Biochemist: The target is a periplasmic heavy metal sensor from Thiomicrospira: MMTWQQIKAIPVVTALSLGLAATSVSTQVLAERNFVLATPVVVLMPHVMPNADLLELTPEQRQEARLIANQMNHEREDNEILTRSLRREMWELLSSSQAPDPDELQKLVKLISETEQARVAMSVECATRLRAVLNADQWDLLVELASDLQ

The starting nanobody, numbered sequentially along its chain, is: QVQLVESGGGPVEAGGSLRLSCAASGRTFRAVQQAWFRQAPGKEREFLSVLNWIPGTTSIADSVKGRFTMSRDPAKITVYLQMNGLKPEDTAVYYCAATGRSDSELAYDEDEYDDWGQGTQVTVSS

A model of the two together, with the target as the first chain:
Amino acid sequence: MMTWQQIKAIPVVTALSLGLAATSVSTQVLAERNFVLATPVVVLMPHVMPNADLLELTPEQRQEARLIANQMNHEREDNEILTRSLRREMWELLSSSQAPDPDELQKLVKLISETEQARVAMSVECATRLRAVLNADQWDLLVELASDLQ
Amino acid sequence: QVQLVESGGGPVEAGGSLRLSCAASGRTFRAVQQAWFRQAPGKEREFLSVLNWIPGTTSIADSVKGRFTMSRDPAKITVYLQMNGLKPEDTAVYYCAATGRSDSELAYDEDEYDDWGQGTQVTVSS
Repeated sequence: MMTWQQIKAIPVVTALSLGLAATSVSTQVLAERNFVLATPVVVLMPHVMPNADLLELTPEQRQEARLIANQMNHEREDNEILTRSLRREMWELLSSSQAPDPDELQKLVKLISETEQARVAMSVECATRLRAVLNADQWDLLVELASDLQ
Repeated sequence: QVQLVESGGGPVEAGGSLRLSCAASGRTFRAVQQAWFRQAPGKEREFLSVLNWIPGTTSIADSVKGRFTMSRDPAKITVYLQMNGLKPEDTAVYYCAATGRSDSELAYDEDEYDDWGQGTQVTVSS
């Protein structure tokens, strides 16, 4: 009957259930998409609006941050669609019963690499534009908030 | 071996607007850059605009800058030409073209384009 003493550790199981629920909630809190976006190189923007009061953002700063986020989200979504399309074309070339043309393979390799470069560049652009909107104290606090929560 | 289908042309009154569409299908890695050209009767083909899909860079000819804009829809592999403030001198057949050129340099010359649509007529009346 040692199993009943393991059952009395239910508070630990409850903590594990909260951990699993937190994992599920974290996934479900993310905006739904037709596809999963690649993770940005720098993750600062998601911490702006939830902390707008703590950061003491002006109404103008809030509006600019929302405009930046909306545009960068659209650009990331567009790049992800292109990336997936190019990867499907690579699959079609490589899985064909005919040996693929080496020049077409090289073109696809280059294009897929360019979409990865664009993805990184979008993260840099987002951070750069956000830095231009915030003052130095707001920026430093944002970075601290993002570092604690990453 | 990319196929390009233009649509959205037709008659319009001077000062009006049209949006042209060009959908790409087939081996779409050959349509890395897509462009709009036009040819008025008795004239040479004229460059209007180009879009590089990666990273989404566009360029518009000076003659139509401020009136024409280019946009895209990656899900449909489609580029658009929004034409505002149309004038009778904009009357032409509008062509979509594509090239697989993958460098960062935009392709402005028609001889750089390997694939062409059949064109769509735009007619601007006074």

How does it sit?

Structural biologist: Against a helical surface. All structures and binding effects here are predictions from computer models, not measurements. CDR1 lies along target E89, E104, L108 and L111, CDR2 meets L82, E114 and T115, and CDR3 reaches K110. In the framework, R72 forms a salt bridge with target D78, and P74 rests on D78, I81 and L82. This is our first baseline.

Biochemist: What does I54N+S102Y do? In CDR2, I54 lies against target E114 and T115; in CDR3, S102 hydrogen-bonds to target K110.

Structural biologist: Predicted binding is weaker, with no reliable docking. Asparagine may be too polar to replace isoleucine, but this pair cannot separate the two substitutions.

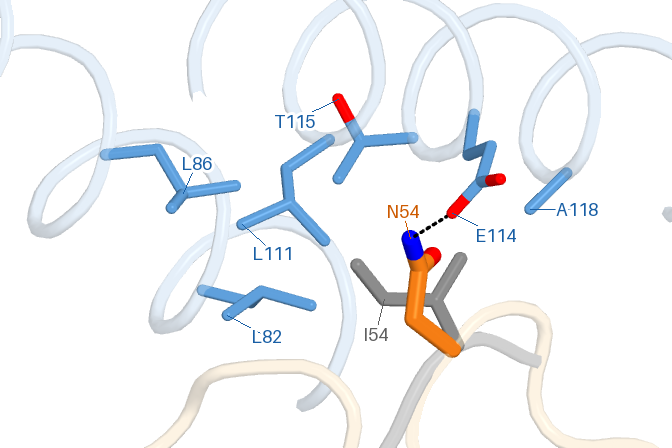
I54N near target L82, E114 and T115, with the old side chain gray, the new one orange and target residues blue. In every panel, a dashed line is a polar contact in that particular model; the text goes by what most predictions agree on, which may be fewer bonds.

Biochemist: And F29M? This CDR1 ring touches target E104 and L108, while its backbone hydrogen-bonds to E89.

Structural biologist: The predicted effect is neutral, so the baseline stays. Methionine keeps those contacts and adds target K107, and binder T28 gains a hydrogen bond to target S85. A flexible hydrophobic chain apparently serves as well as the ring.

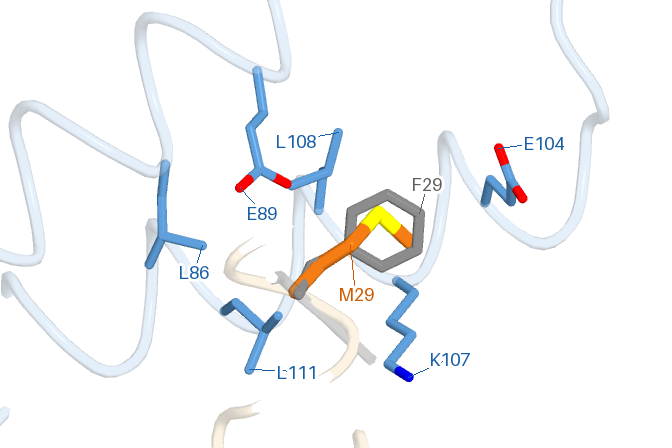
F29M among target E89, E104, K107 and L108.

Biochemist: What about W53D+S102T? W53 in CDR2 covers target L82, and S102 bonds to K110.

Structural biologist: It is predicted to bind more weakly, and its placement is uncertain. Aspartate would bring negative charge to a leucine on an acidic surface, though the threonine could also contribute.

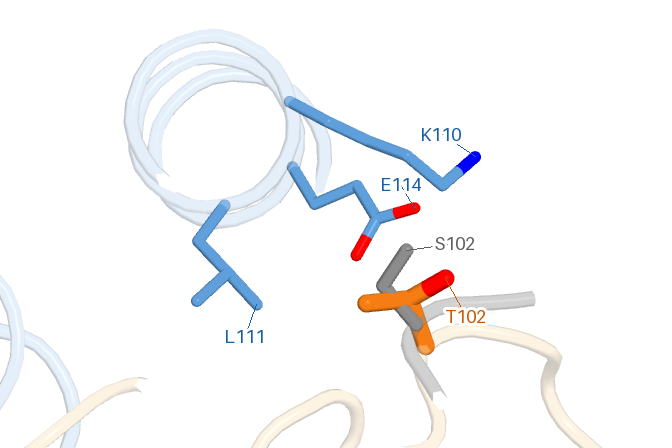
S102T beside target K110, L111 and E114.

Biochemist: R30 in CDR1 forms a salt bridge with target E104. What happens with R30T?

Structural biologist: Predicted binding hardly changes, and we keep the baseline. Threonine only grazes target K107 and the nanobody shifts: binder G100 gains a backbone hydrogen bond to K107, while T28 loses its backbone bond to target E89. The salt bridge seems dispensable.

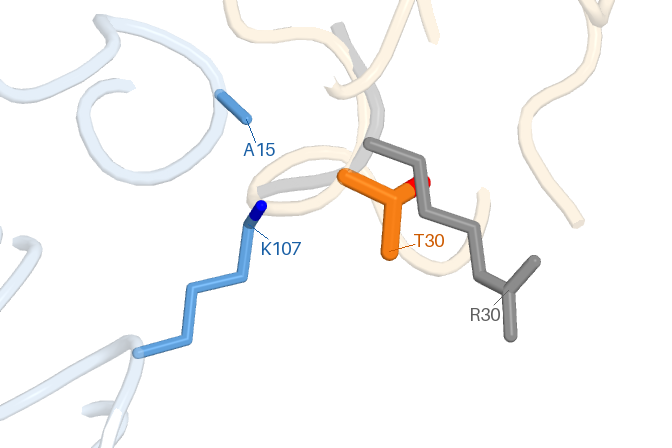
R30T with target A15 and K107, the old binder laid onto the new pose.

Biochemist: How does I54H fare, changing only the residue against target E114 and T115?

Structural biologist: The predicted effect is negative, and no convincing complex emerges. With target L82, L86 and L111 nearby, a polar ring probably suits this spot less than isoleucine does.

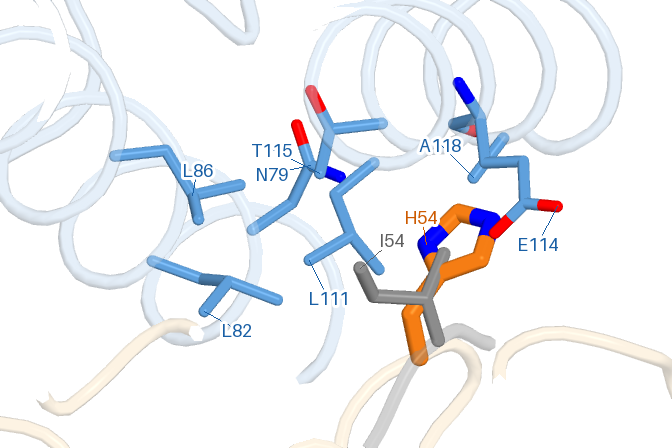
I54H amid target L82, L86, L111, E114 and T115.

Biochemist: And V32K+P55V? V32 in CDR1 touches target L111; P55 in CDR2 has no consistent partner.

Structural biologist: That design is inferior by the score and lacks a dependable pose. Lysine may be unwelcome beside a leucine and target K107, or losing proline may reshape the loop.

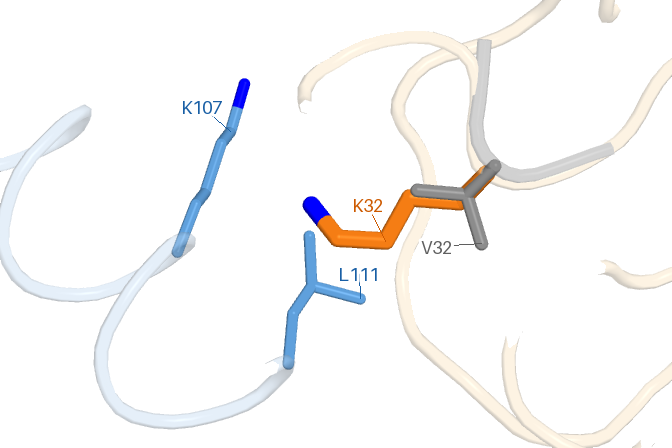
V32K near target K107 and L111, the variant laid onto the earlier design's pose.

Biochemist: What if S102H replaces the serine bonded to target K110?

Structural biologist: Predicted binding is about the same, so the baseline stands. Histidine leans against K110 instead, suggesting that simple contact can replace the hydrogen bond.

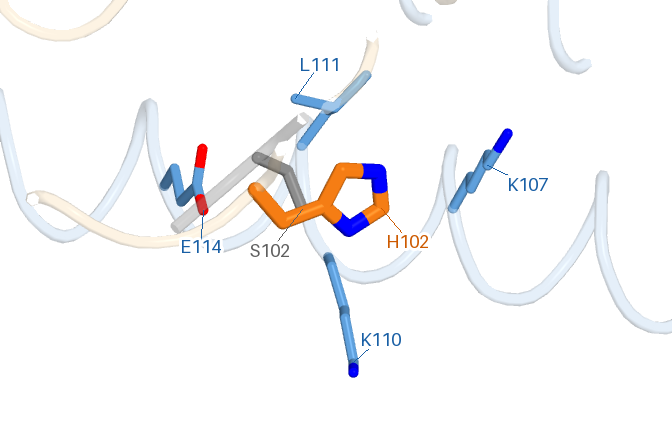
S102H beside target K107, K110, L111 and E114.

Biochemist: What does I54M do to the contact with target E114 and T115?

Structural biologist: It is predicted to diminish binding, leaving the docking unresolved. Methionine is hydrophobic too, so isoleucine's compact, branched shape probably matters.

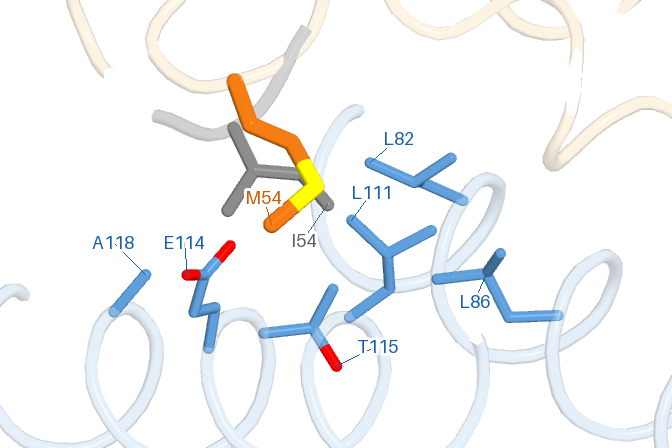
I54M among target L82, L111, E114 and T115.

Biochemist: And F29H, at the ring touching target E104 and L108?

Structural biologist: Predicted binding is weaker, with no trustworthy pose. Since methionine is tolerated and histidine is not, the position seems to need hydrophobicity more than a ring.

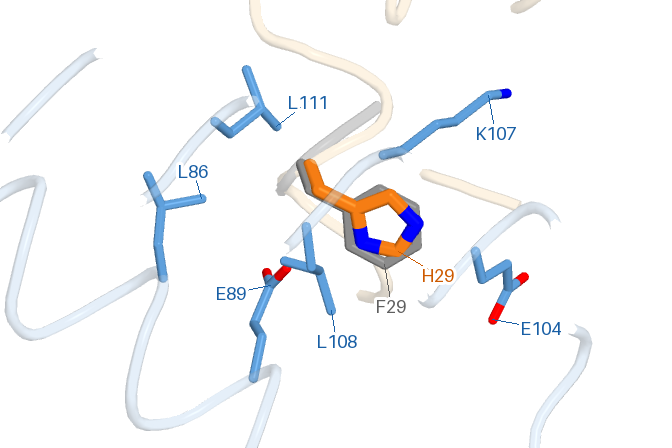
F29H near target E89, E104 and L108.

Biochemist: What about F29M+D103G? F29 meets target E89, E104 and L108, while D103 in CDR3 just brushes K110.

Structural biologist: The predicted effect is positive, and this becomes the baseline. M29 again adds target K107, and binder T28 bonds to target S85 and touches L86. The G103 backbone hydrogen-bonds to target E114. As F29M alone is neutral, D103G probably makes the difference, at least alongside methionine. Removing a negative charge may let the loop approach that glutamate.

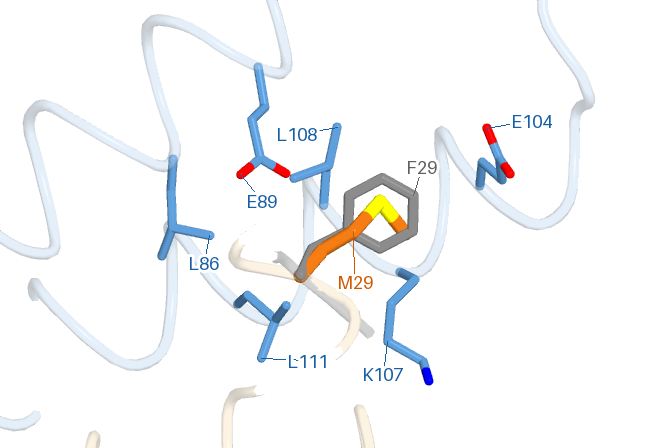
F29M with target L86, E89, E104, K107 and L108.

Biochemist: G56 in CDR2 makes no lasting target contact. What does G56S do?

Structural biologist: It is predicted to bind more weakly. Serine finds no partner either, so the contacts do not explain the loss.

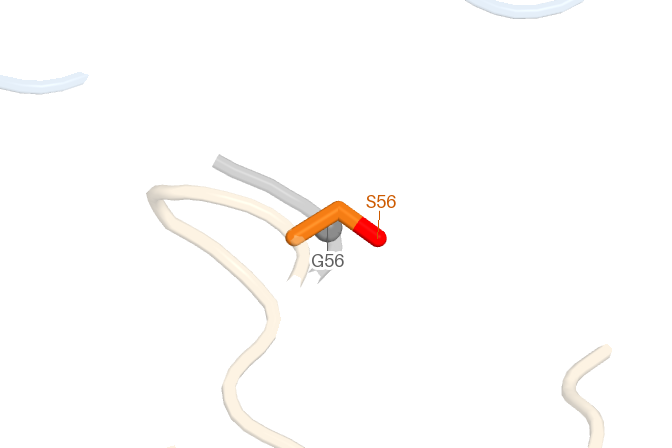
G56S, with no target residue close enough to be drawn.

Biochemist: Binder S104 in CDR3 also lacks a steady partner. And S104F?

Structural biologist: Predicted binding is stronger, and we carry it forward. The ring settles against target E114 and Q117, probably covering the nonpolar stems of their side chains and extending the interface.

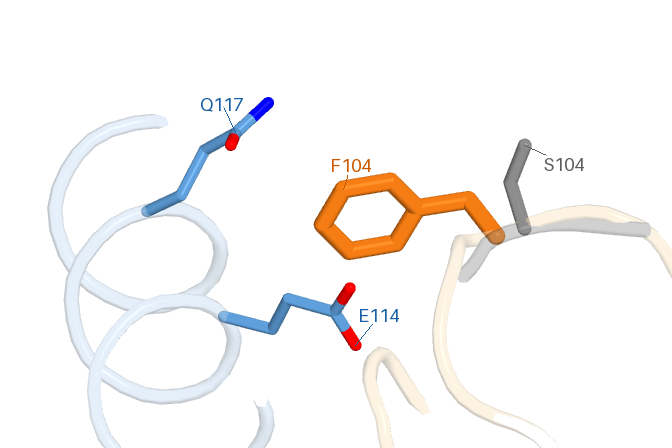
S104F with target E114 and Q117.

Biochemist: How about G26P+V32L, both in CDR1? G26 skims target E89, and V32 touches L111.

Structural biologist: The predicted effect is strongly negative, and no credible docking remains. Proline could strain the loop or leucine could crowd target L111; neither is isolated.

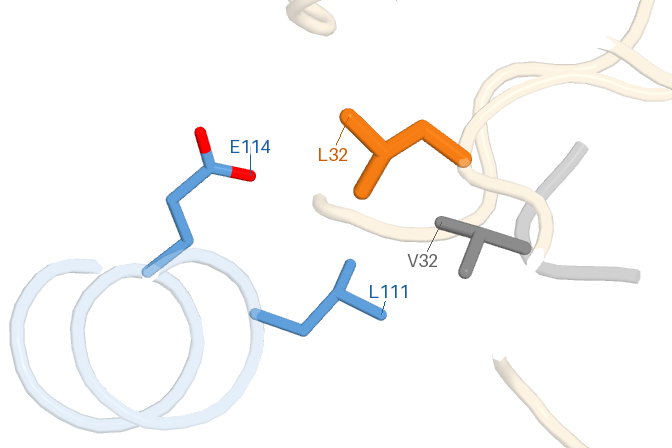
V32L near target L111 and E114.

Biochemist: And I54W+F104L? I54 now touches target L82, E114 and T115, and F104 lies on E114 and Q117.

Structural biologist: Predicted binding is much weaker, with no secure placement. Tryptophan may be too bulky, consistent with the apparent shape preference at 54, but losing the phenylalanine ring could also cost something.

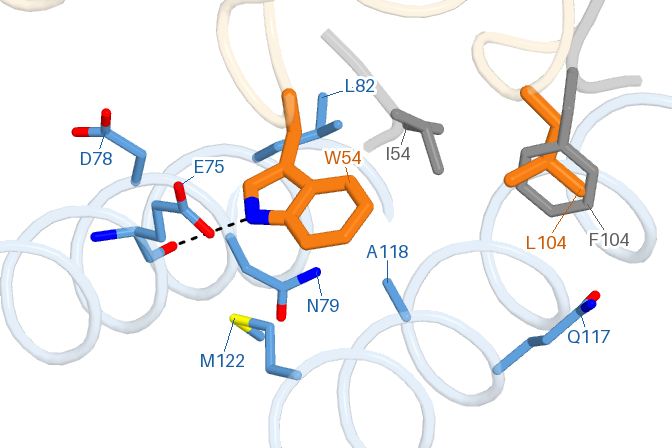
I54W and F104L with target D78, L82, Q117 and A118.

Biochemist: What comes of R27L+S102A? R27 in CDR1 forms a salt bridge with target E104, and S102 now rests against K110.

Structural biologist: The two designs are about level by the score, so the baseline holds. L27 touches target E89, and A102 meets K110 and L111. These nonpolar contacts may offset the lost salt bridge.

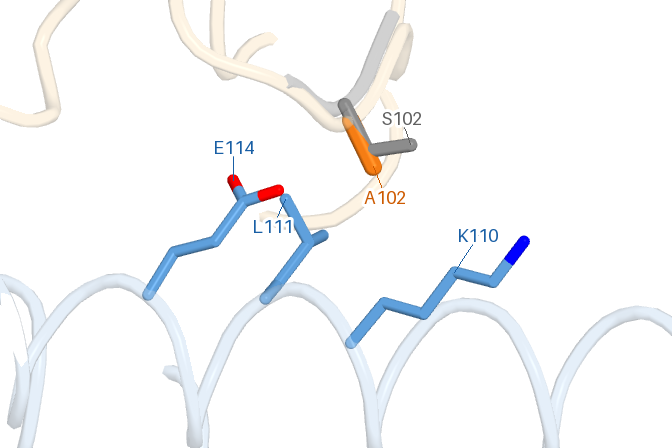
S102A beside target K110, L111 and E114.

Biochemist: And P55N+G56S? P55 lightly touches target A118 and M122, while G56 has no regular contact.

Structural biologist: The pair is predicted to boost binding and becomes the baseline. N55 remains marginal, but S56 touches target E75 and hydrogen-bonds to D78. Binder W53 moves from target L82 to D78, R27 adds a salt bridge to target E89, and M29 also lies against E89. G56S alone is unfavorable on an earlier baseline, so replacing proline may free the loop to position the serine. P55N is never seen alone, however.

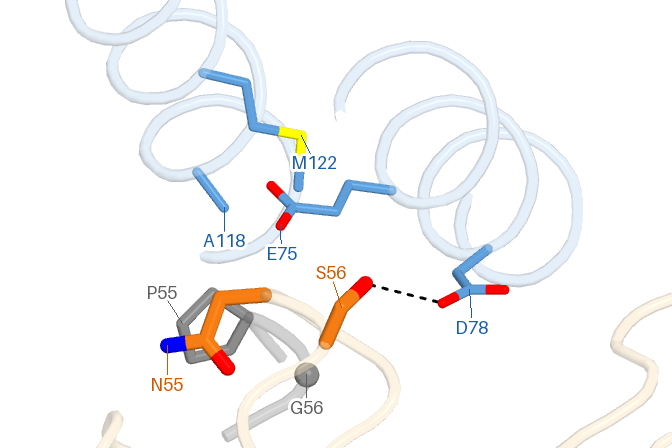
P55N and G56S with target E75, D78, A118 and M122.

Biochemist: What about R27N+S102Y? R27 pairs with target E89 and E104, and S102 touches K110.

Structural biologist: Predicted binding is essentially unchanged, and the baseline remains. N27 scarcely reaches target E89, binder T28 loses target S85 and L86, and M29 loses its packing against E89. Y102 spreads across target K107, K110 and L111, perhaps compensating. Its acceptability here hints that I54N is the problem in the first design.

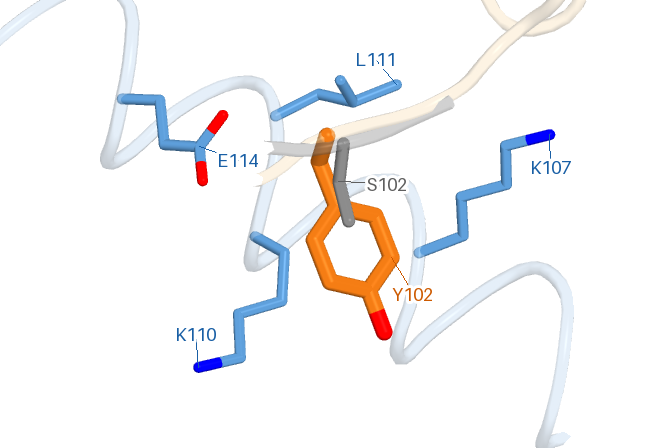
S102Y with target K107, K110, L111 and E114.

Biochemist: Which design is best overall?

Structural biologist: The one carrying F29M+P55N+G56S+D103G+S104F. It is predicted to bind far more tightly than the start, with a confidently modelled interface: QVQLVESGGGPVEAGGSLRLSCAASGRTMRAVQQAWFRQAPGKEREFLSVLNWINSTTSIADSVKGRFTMSRDPAKITVYLQMNGLKPEDTAVYYCAATGRSGFELAYDEDEYDDWGQGTQVTVSS

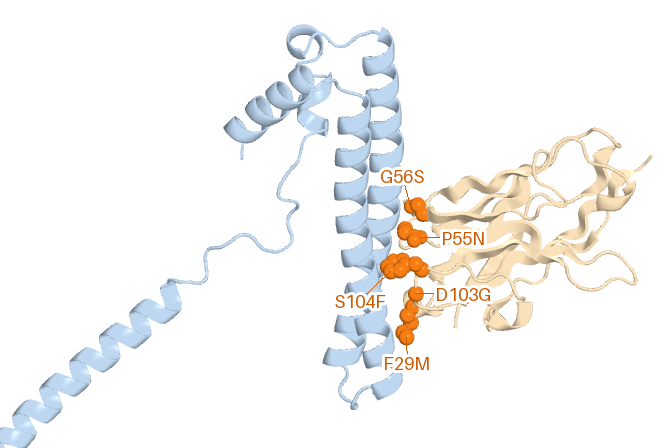
The final complex, with the target pale blue, the binder pale orange and side chains that differ from the start as orange spheres.

Biochemist: So what does this target want from a binder?

Structural biologist: The predictions favor well-fitted hydrophobic side chains: methionine or phenylalanine at binder 29 against target L108, isoleucine at 54 against L82, E114 and T115, and phenylalanine at 104 over E114 and Q117. V32 and W53 look worth keeping, though they are only changed in pairs.

Around these, the favored design bonds to the target's acidic residues: the T28 and M29 backbones to E89, the G103 backbone to E114, and R72 and S56 to D78, with S56 accompanied by N55. Binder positions 27, 30 and 102 appear more forgiving.

The predictions argue against histidine at 29, against polar, unbranched or bulky replacements at 54, and against serine at 56 while proline remains at 55. More tentatively, they disfavor charge at 32 or 53, and proline at 26 combined with leucine at 32.